# Binding a surface of nonpolar side chains and exposed backbone

A protein surface that mixes nonpolar side chains, exposed backbone and charged groups poses a chemical trade-off. Covering the nonpolar parts is favorable, but any polar group buried along with them loses its water and needs a new partner. The site here, on nicotinamide-nucleotide adenylyltransferase from a Thermoplasmata archaeon, presents this problem to a 73-residue minibinder.

Target sequence: MARGLYVGRFQPFHRGHLETIRAIRADEAREELIVGVGSAQDSFQWNNPFTAGERIEMIGRALDEARIGGCMLVPIIDIHRHAEWVAYLEGLLPVFDRIYTNNPLTRLLFEQSGYTVTDTPLVERDRLEGTRLRSRIAEGQDISGELPPAVVRYLDQLNAPARLALLRAERNAPPESDRP

Starting binder: MSLVEELAEFLKSFPGVRLIELRPPRSVHVALPDRIYVNYFQGKVRLLGFRAERDPYAREVRERAQRFVDENR

In silico complex, binder last:
């Protein structure tokens, strides 16, 4: 049976993402799922604060904790040539025949290439929105209700509040020379 | 045999490596232990999966596979 493909940025990986994976795995118990970490080349920016390796670690720990198997974790770079992107993924990944997304452009590109595209659940969309979560982390707020416990612990290991606070401050500041 | 078919046979010679998919002439995918994968596509052999870059065996497989590709181009 061919695989599904679920692509997201996961900045960070949150409970809504985990529940989406759980639903996909439960609906097709023997179907393998490729979890594509999008924009894998971007890191240490306010909108993309975590490296692809860090995001893969978040997902892997969360799946282990949730006892969810059958997921292949793969970094996916942006090639910015939309017409070529689907063909690139077809070479990079084992065969897949179903895409999970609620991104309209992603849906369009894959449908035009003949794929079945399934919308992902809109689990607590406003509360779990990435920009809001990142702001709350930067402010040191309690986000344990929004993230899998394994992700919370990993973010603590990374000192994520300090990282995000710095990145947010740097996005609005002019370049500084000769500073400690 | 195409390069990718020869590469697949080379990869299967490593203990614990299982062929996932072979798509001549363009790509081959294999699984290693512990949710690690090796892919060949467009001249490059890549490590994929959870903690793949920290696994010494996976790094060895990727390095030897890349050398195989480079020597047989």
């Amino acid at each position: 049976m061919a695989r599904g493909l679920y692509v997201g940025r996961f900045q960070p990986f949150h409970r809504g993402h985990l529940e989406t994976i759980r639903a996909i795995r439960a609906d097709e118990a023997r179907e393998e799922l490729i979890v594509g970490v999008g924009s894998a080349q971007d890191s240490f920016q306010w909108n993309n604060p975590f490296t692809a390796g860090e995001r893969i670690e978040m997902i892997g720990r969360a799946l282990d904790e949730a006892r969810i198997g059958g997921c292949m974790l793969v970094p996916i770079i942006d090639i910015h040539r939309h017409a070529e992107w689907v063909a690139y993924l077809e070479g990079l990944l084992p065969v897949f025949d179903r895409i999970y997304t609620n991104n309209p452009l992603t849906r369009l590109l894959f449908e035009q290439s003949g794929y079945t595209v399934t919308d992902t659940p809109l689990v607590e969309r406003d509360r779990l929105e990435g920009t809001r979560l990142r702001s709350r982390i930067a402010e040191g707020q309690d986000i344990s209700g929004e993230l899998p416990p394994a992700v919370v612990r990993y973010l603590d290991q990374l000192n994520a509040p300090a990282r995000l606070a710095l990145l947010r401050a740097e996005r609005n500041a002019p370049p500084e020379s000769d500073r400690p | 045999m195409s390069l990718v078919e020869e590469l697949a046979e080379f990869l299967k010679s490593f203990p614990g490596v299982r062929l996932i998919e072979l798509r001549p002439p363009r790509s081959v995918h294999v699984a290693l232990p512990d949710r690690i994968y090796v892919n060949y596509f467009q001249g490059k052999v890549r490590l994929l999966g959870f903690r793949a870059e920290r696994d010494p065996y996976a790094r060895e497989v990727r390095e030897r596979a890349q050398r195989f590709v480079d020597e047989n181009r």

Every structure and binding outcome below is computed, not measured. Each variant is made from the best design so far, and all substitutions are in the binder.

## H29L

H29, on the binder's first strand, hydrogen-bonds to the backbone of target L92 and lies against L92, L93 and P94. Taken on its own, H29L is predicted to strongly disfavor binding. The variant cannot be placed reliably on the target and is set aside. Leucine cannot replace the hydrogen bond, which this design may depend on.

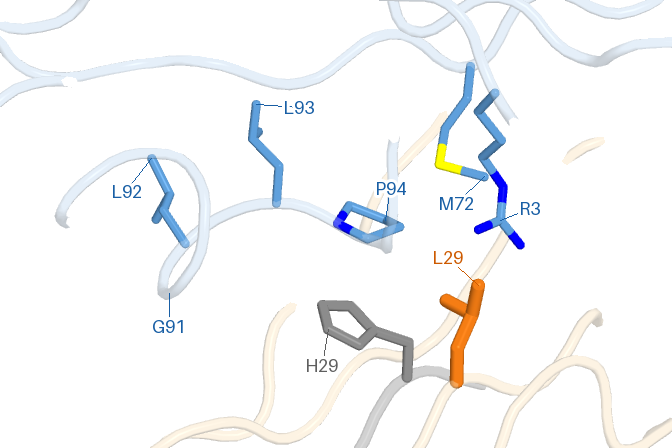
H29L near target L92, L93 and P94, with the old side chain gray, the new one orange and target residues blue. Dashes in these pictures mark polar contacts in a single prediction; only those that persist from model to model count as bonds in the text.

## I20K

Binder I20 sits in a loop and touches target P94. With I20K, predicted affinity falls far below that of the starting design, which remains the best. No dependable binding arrangement emerges. Trading a nonpolar contact for a charge near target R3 may be too costly in this sequence.

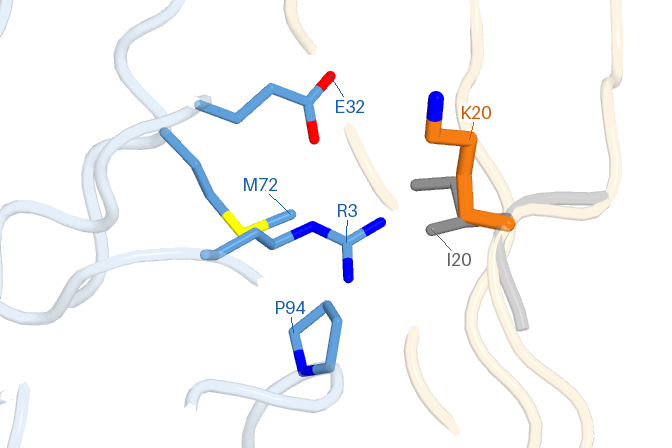
I20K laid onto the earlier design's pose, with target R3, E32, M72 and P94.

## P24N and R54Y

Both positions lie in binder loops. P24 has no steady target contact, while R54 forms a salt bridge with target E57. The double variant's modelled binding outperforms the best design so far, and both substitutions are carried forward.

N24 now touches target G91, and Y54 finds no lasting partner. Binder R51 gains packing against target E57, while binder R23 loses its hydrogen bond to the backbone of target E90. The new G91 contact may help, but this variant cannot separate the two substitutions.

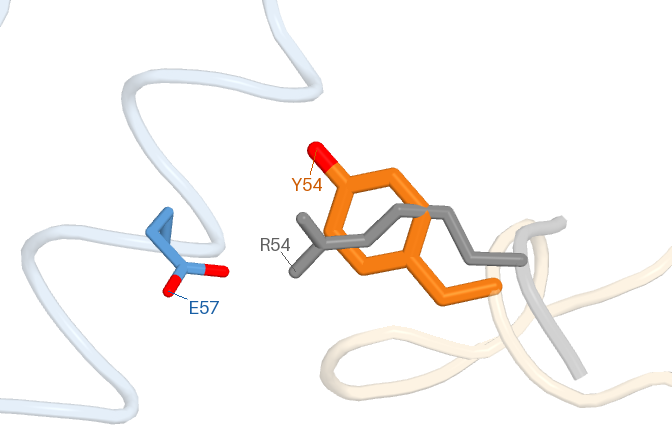
R54Y beside target E57.

## L22T

Binder loop residue L22 only grazes target E90, G91, L93, P94 and V95. As a result of L22T, predicted affinity increases, and the substitution is kept.

Threonine also makes only glancing contact, but neighboring R23 gains a salt bridge with target E90, while binder R51 loses its packing on target E57. The benefit may be indirect, with a smaller, more polar residue letting the loop settle differently.

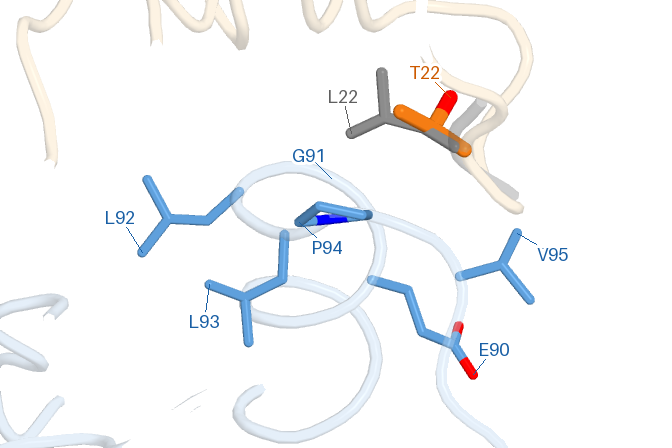
L22T beside the target stretch from E90 to V95.

## S27Q and F41I

S27, in a binder loop, touches target G91 and hydrogen-bonds to its backbone. F41, on the second strand, rests against target Y88 and G91. Taken together, S27Q and F41I appear in the prediction to strongly disfavor binding, and neither is kept.

No reliable complex is found. Glycine leaves the backbone accessible, which probably suits a short serine and a flat ring, although either substitution could be responsible.

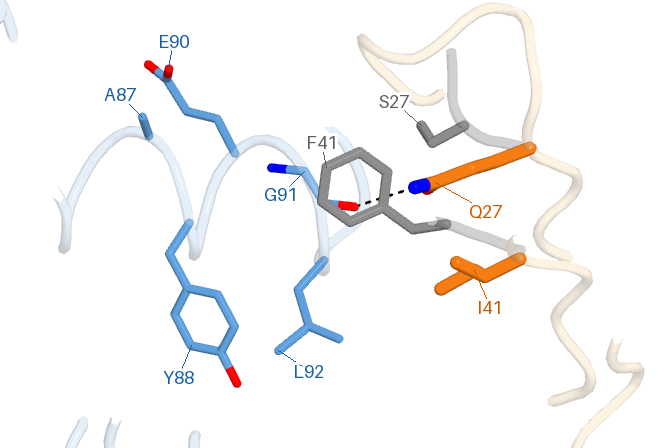
S27Q and F41I near target Y88, G91 and L92.

## I20K and R26E

Binder I20 still touches target P94, and R26, also in a loop, has no steady contact. With I20K and R26E, predicted affinity improves over the best design so far, so both are carried forward.

The contacts do not explain the gain. K20 sits near the like charge of target R3, E26 has no regular partner, and binder R23 loses its salt bridge with target E90. R26E might offset the added positive charge, but the earlier substitutions could also be why lysine is now tolerated.

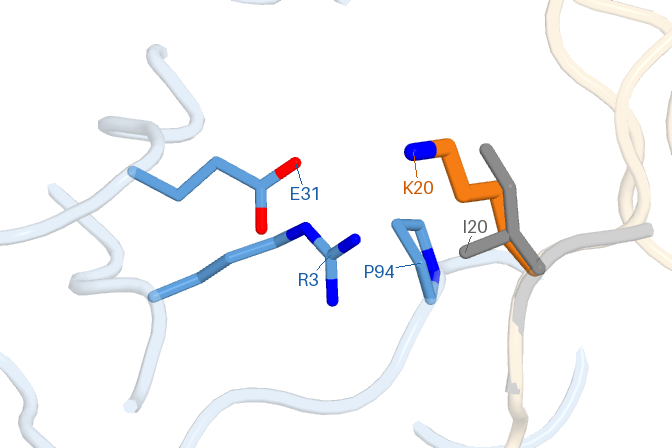
I20K with target R3, E31 and P94.

## E21Q

Binder loop residue E21 lies against target V95, and their backbones share a hydrogen bond. The E21Q variant's predicted binding falls far short of the best design so far, and glutamate stays.

Both contacts survive, and binder F50 even gains one with target I56, so the contacts offer no explanation. Perhaps the negative charge helps balance nearby binder K20 and R23.

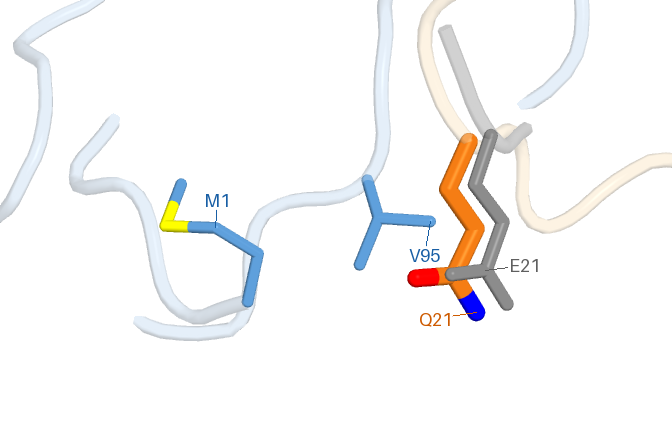
E21Q with target M1 and V95.

## Y54R

Binder Y54 has no steady target contact, and Y54R restores the original loop residue. After this substitution, predicted affinity holds, and the design keeps tyrosine.

R54 regains its salt bridge with target E57, as does binder R23 with target E90. Salt bridges often barely repay the cost of removing water from their charges, which may apply here. The result also hints that P24N drove the earlier paired gain, although the surrounding sequence has since changed.

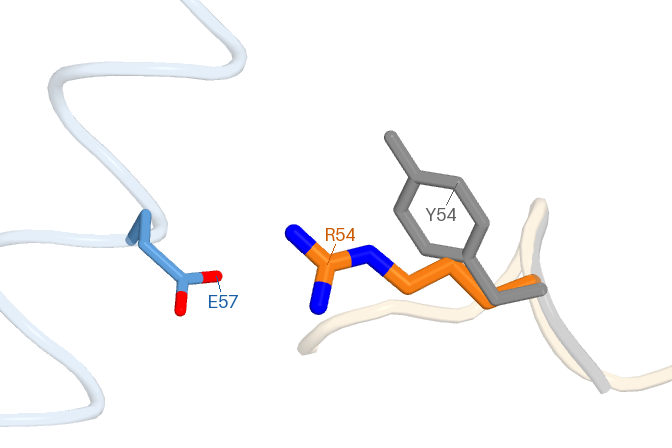
Y54R beside target E57.

## N39I

N39, on the binder's second strand, touches target L92 and by now hydrogen-bonds to the backbone of G91 and L92. Taken on its own, N39I is predicted to be very unfavorable for binding, and it is dropped.

Isoleucine contacts target L92, L93 and P94 but cannot make those hydrogen bonds. Binder E21 and S27 also lose their bonds to the target backbone, while binder N24 and H29 gain others. Extra nonpolar contact apparently does not compensate for disturbing this polar network.

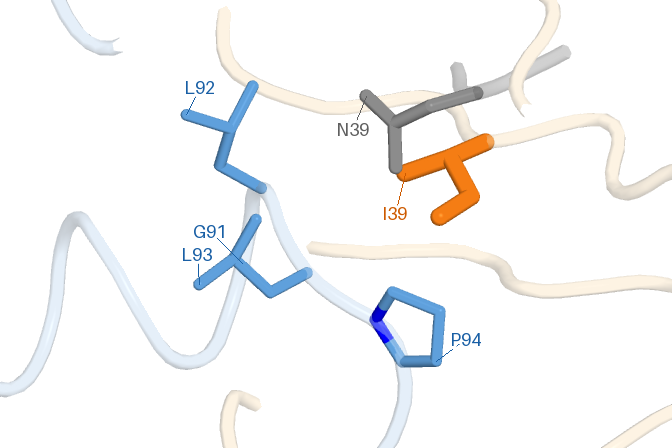
N39I with target G91, L92, L93 and P94.

## R35N and N39W

Binder loop residue R35 forms a salt bridge with target D64, while N39 bonds to the backbone of target G91 and L92. With R35N and N39W, predicted affinity is greatly diminished, and neither is retained.

The binder's placement becomes uncertain. Bulky tryptophan probably cannot reproduce asparagine's hydrogen bonds, consistent with N39I, but removing the charge at position 35 may also contribute.

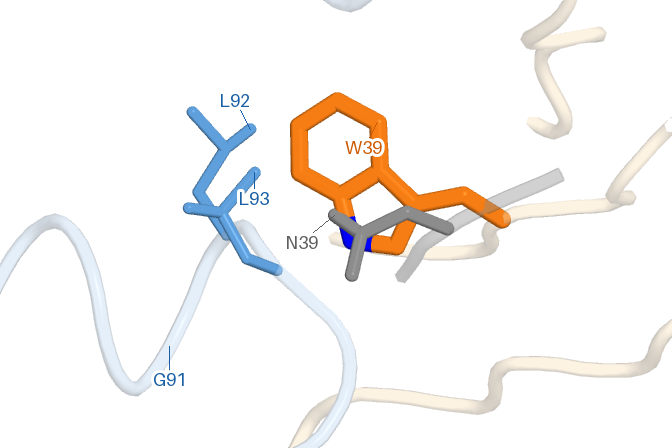
N39W with target G91, L92 and L93.

## S27E and F41S

Binder S27 hydrogen-bonds to the backbone of target G91, and F41 covers target Y88 and G91. In predicted binding, the variant with S27E and F41S underperforms the best design so far by a wide margin and is discarded.

The binder adopts a different pose, in which E27 forms a salt bridge with target R3 and S41 has no steady contact. Both variants that replace S27 and F41 fare poorly, suggesting that at least one of these residues helps hold the original arrangement.

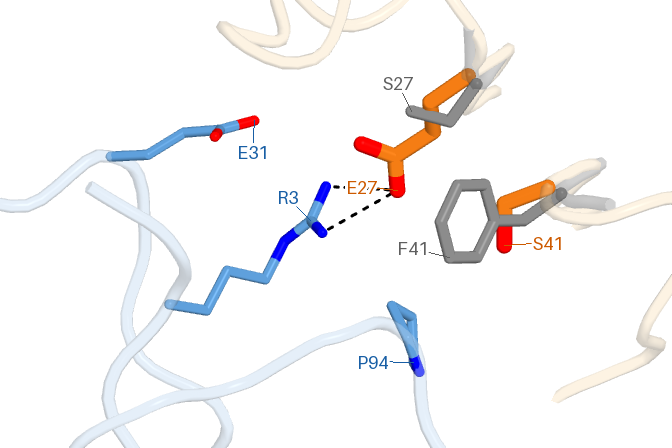
S27E and F41S, with the old binder laid onto the new pose, near target R3, E31 and P94.

## H29L in the current design

H29, on the binder's first strand, still bonds to the backbone of target L92, but now packs only against P94. As a result of H29L, predicted affinity increases, and leucine is carried forward.

L29 fits against target L93 and P94, a good chemical match for a nonpolar side chain. Yet the same substitution is very unfavorable in the starting design. One possible reason is that binder N39 now bonds to the backbone of target L92, making histidine's bond dispensable. A substitution's effect depends on the sequence around it.

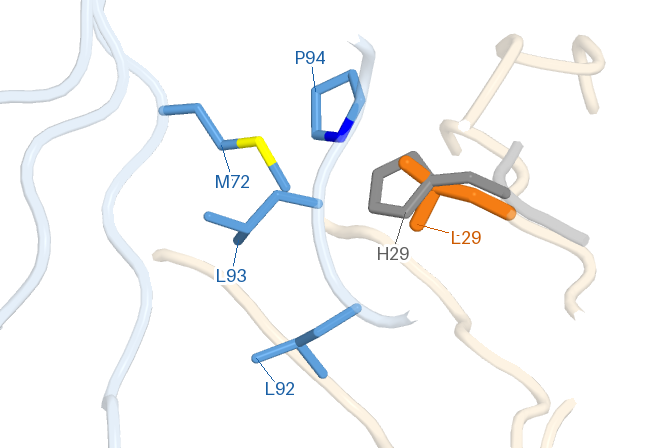
H29L with target M72, L92, L93 and P94.

## F50N

F50 reaches from a binder loop to target I56, E57 and G60 on a helix, and L73 on a strand. By itself, F50N is predicted to weaken binding sharply, so phenylalanine stays.

No trustworthy pose results. Small, polar asparagine is probably unable to fill the space that the ring occupies between helix and strand.

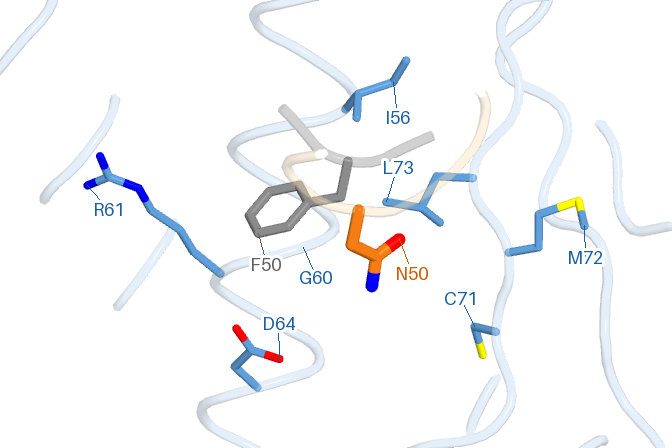
F50N near target I56, G60, R61 and L73.

## Y37Q

Y37, on the binder's second strand, lies against target M72. With Y37Q, computed affinity drops far below the best design so far, and the substitution is rejected.

The variant has no well-defined position on the target. Methionine often packs well against aromatic rings, and flexible glutamine may be a poor replacement for that surface.

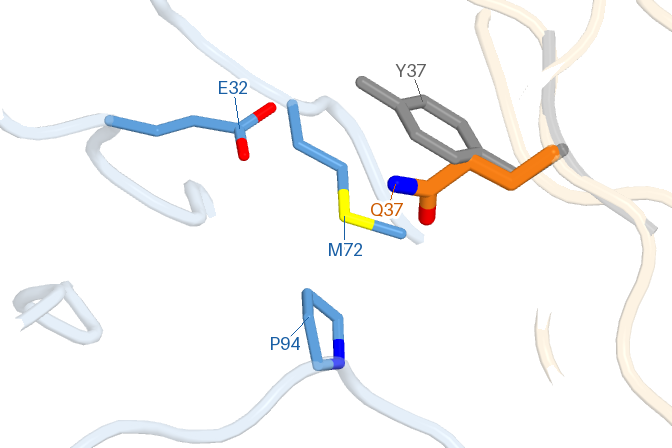
Y37Q laid onto the earlier design's pose, with target E32, M72 and P94.

## Y37F

Y37F removes only the hydroxyl from the binder ring that touches target M72. This variant's predicted binding trails the best design so far by a large margin, and tyrosine remains.

F37 still contacts M72, so that packing does not explain the loss. Together with Y37Q, the result suggests that both ring and hydroxyl matter, although no specific partner for the hydroxyl is established.

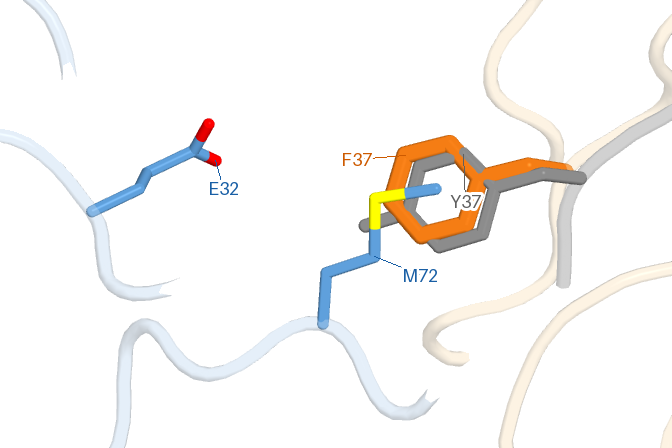
Y37F with target E32 and M72.

## The final design

The best design overall carries I20K, L22T, P24N, R26E, H29L and R54Y. It is predicted to bind far better than the starting design, and its interface is modelled with confidence.

Final binder: MSLVEELAEFLKSFPGVRLKETRNPESVLVALPDRIYVNYFQGKVRLLGFRAEYDPYAREVRERAQRFVDENR

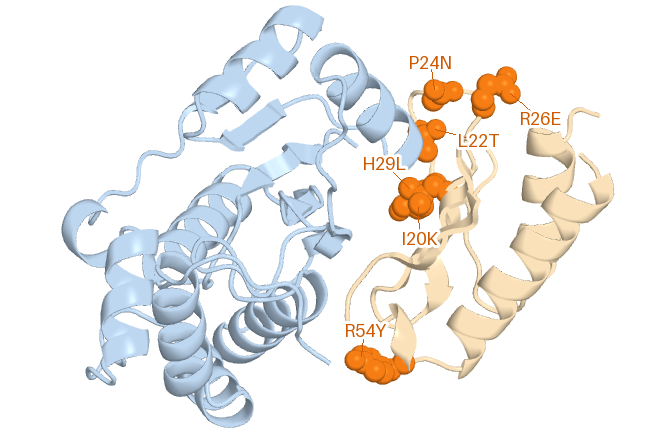
The final complex, with the target pale blue, the binder pale orange and side chains that differ from the start as orange spheres.

## What this target wants from a binder

The predictions favor short polar side chains against the exposed backbone of target G91 and L92, supplied by binder N39 and probably S27. Once that network is present, leucine at binder position 29 suits target L93 and P94. Beside target V95, binder position 21 favors glutamate over glutamine.

Aromatic residues appear to carry much of the packing. The predictions favor binder F50 between target I56, G60 and L73, and tyrosine specifically at binder position 37 against target M72. Binder F41 on target Y88 and binder R35 beside target D64 also look worth keeping, though, like S27, they are changed only in pairs.

The predictions argue against replacing these rings with smaller polar residues or trading N39's hydrogen bonds for nonpolar bulk. They give little reason to add salt bridges for their own sake, and they caution against assuming that L29 or K20 will suit a different surrounding sequence.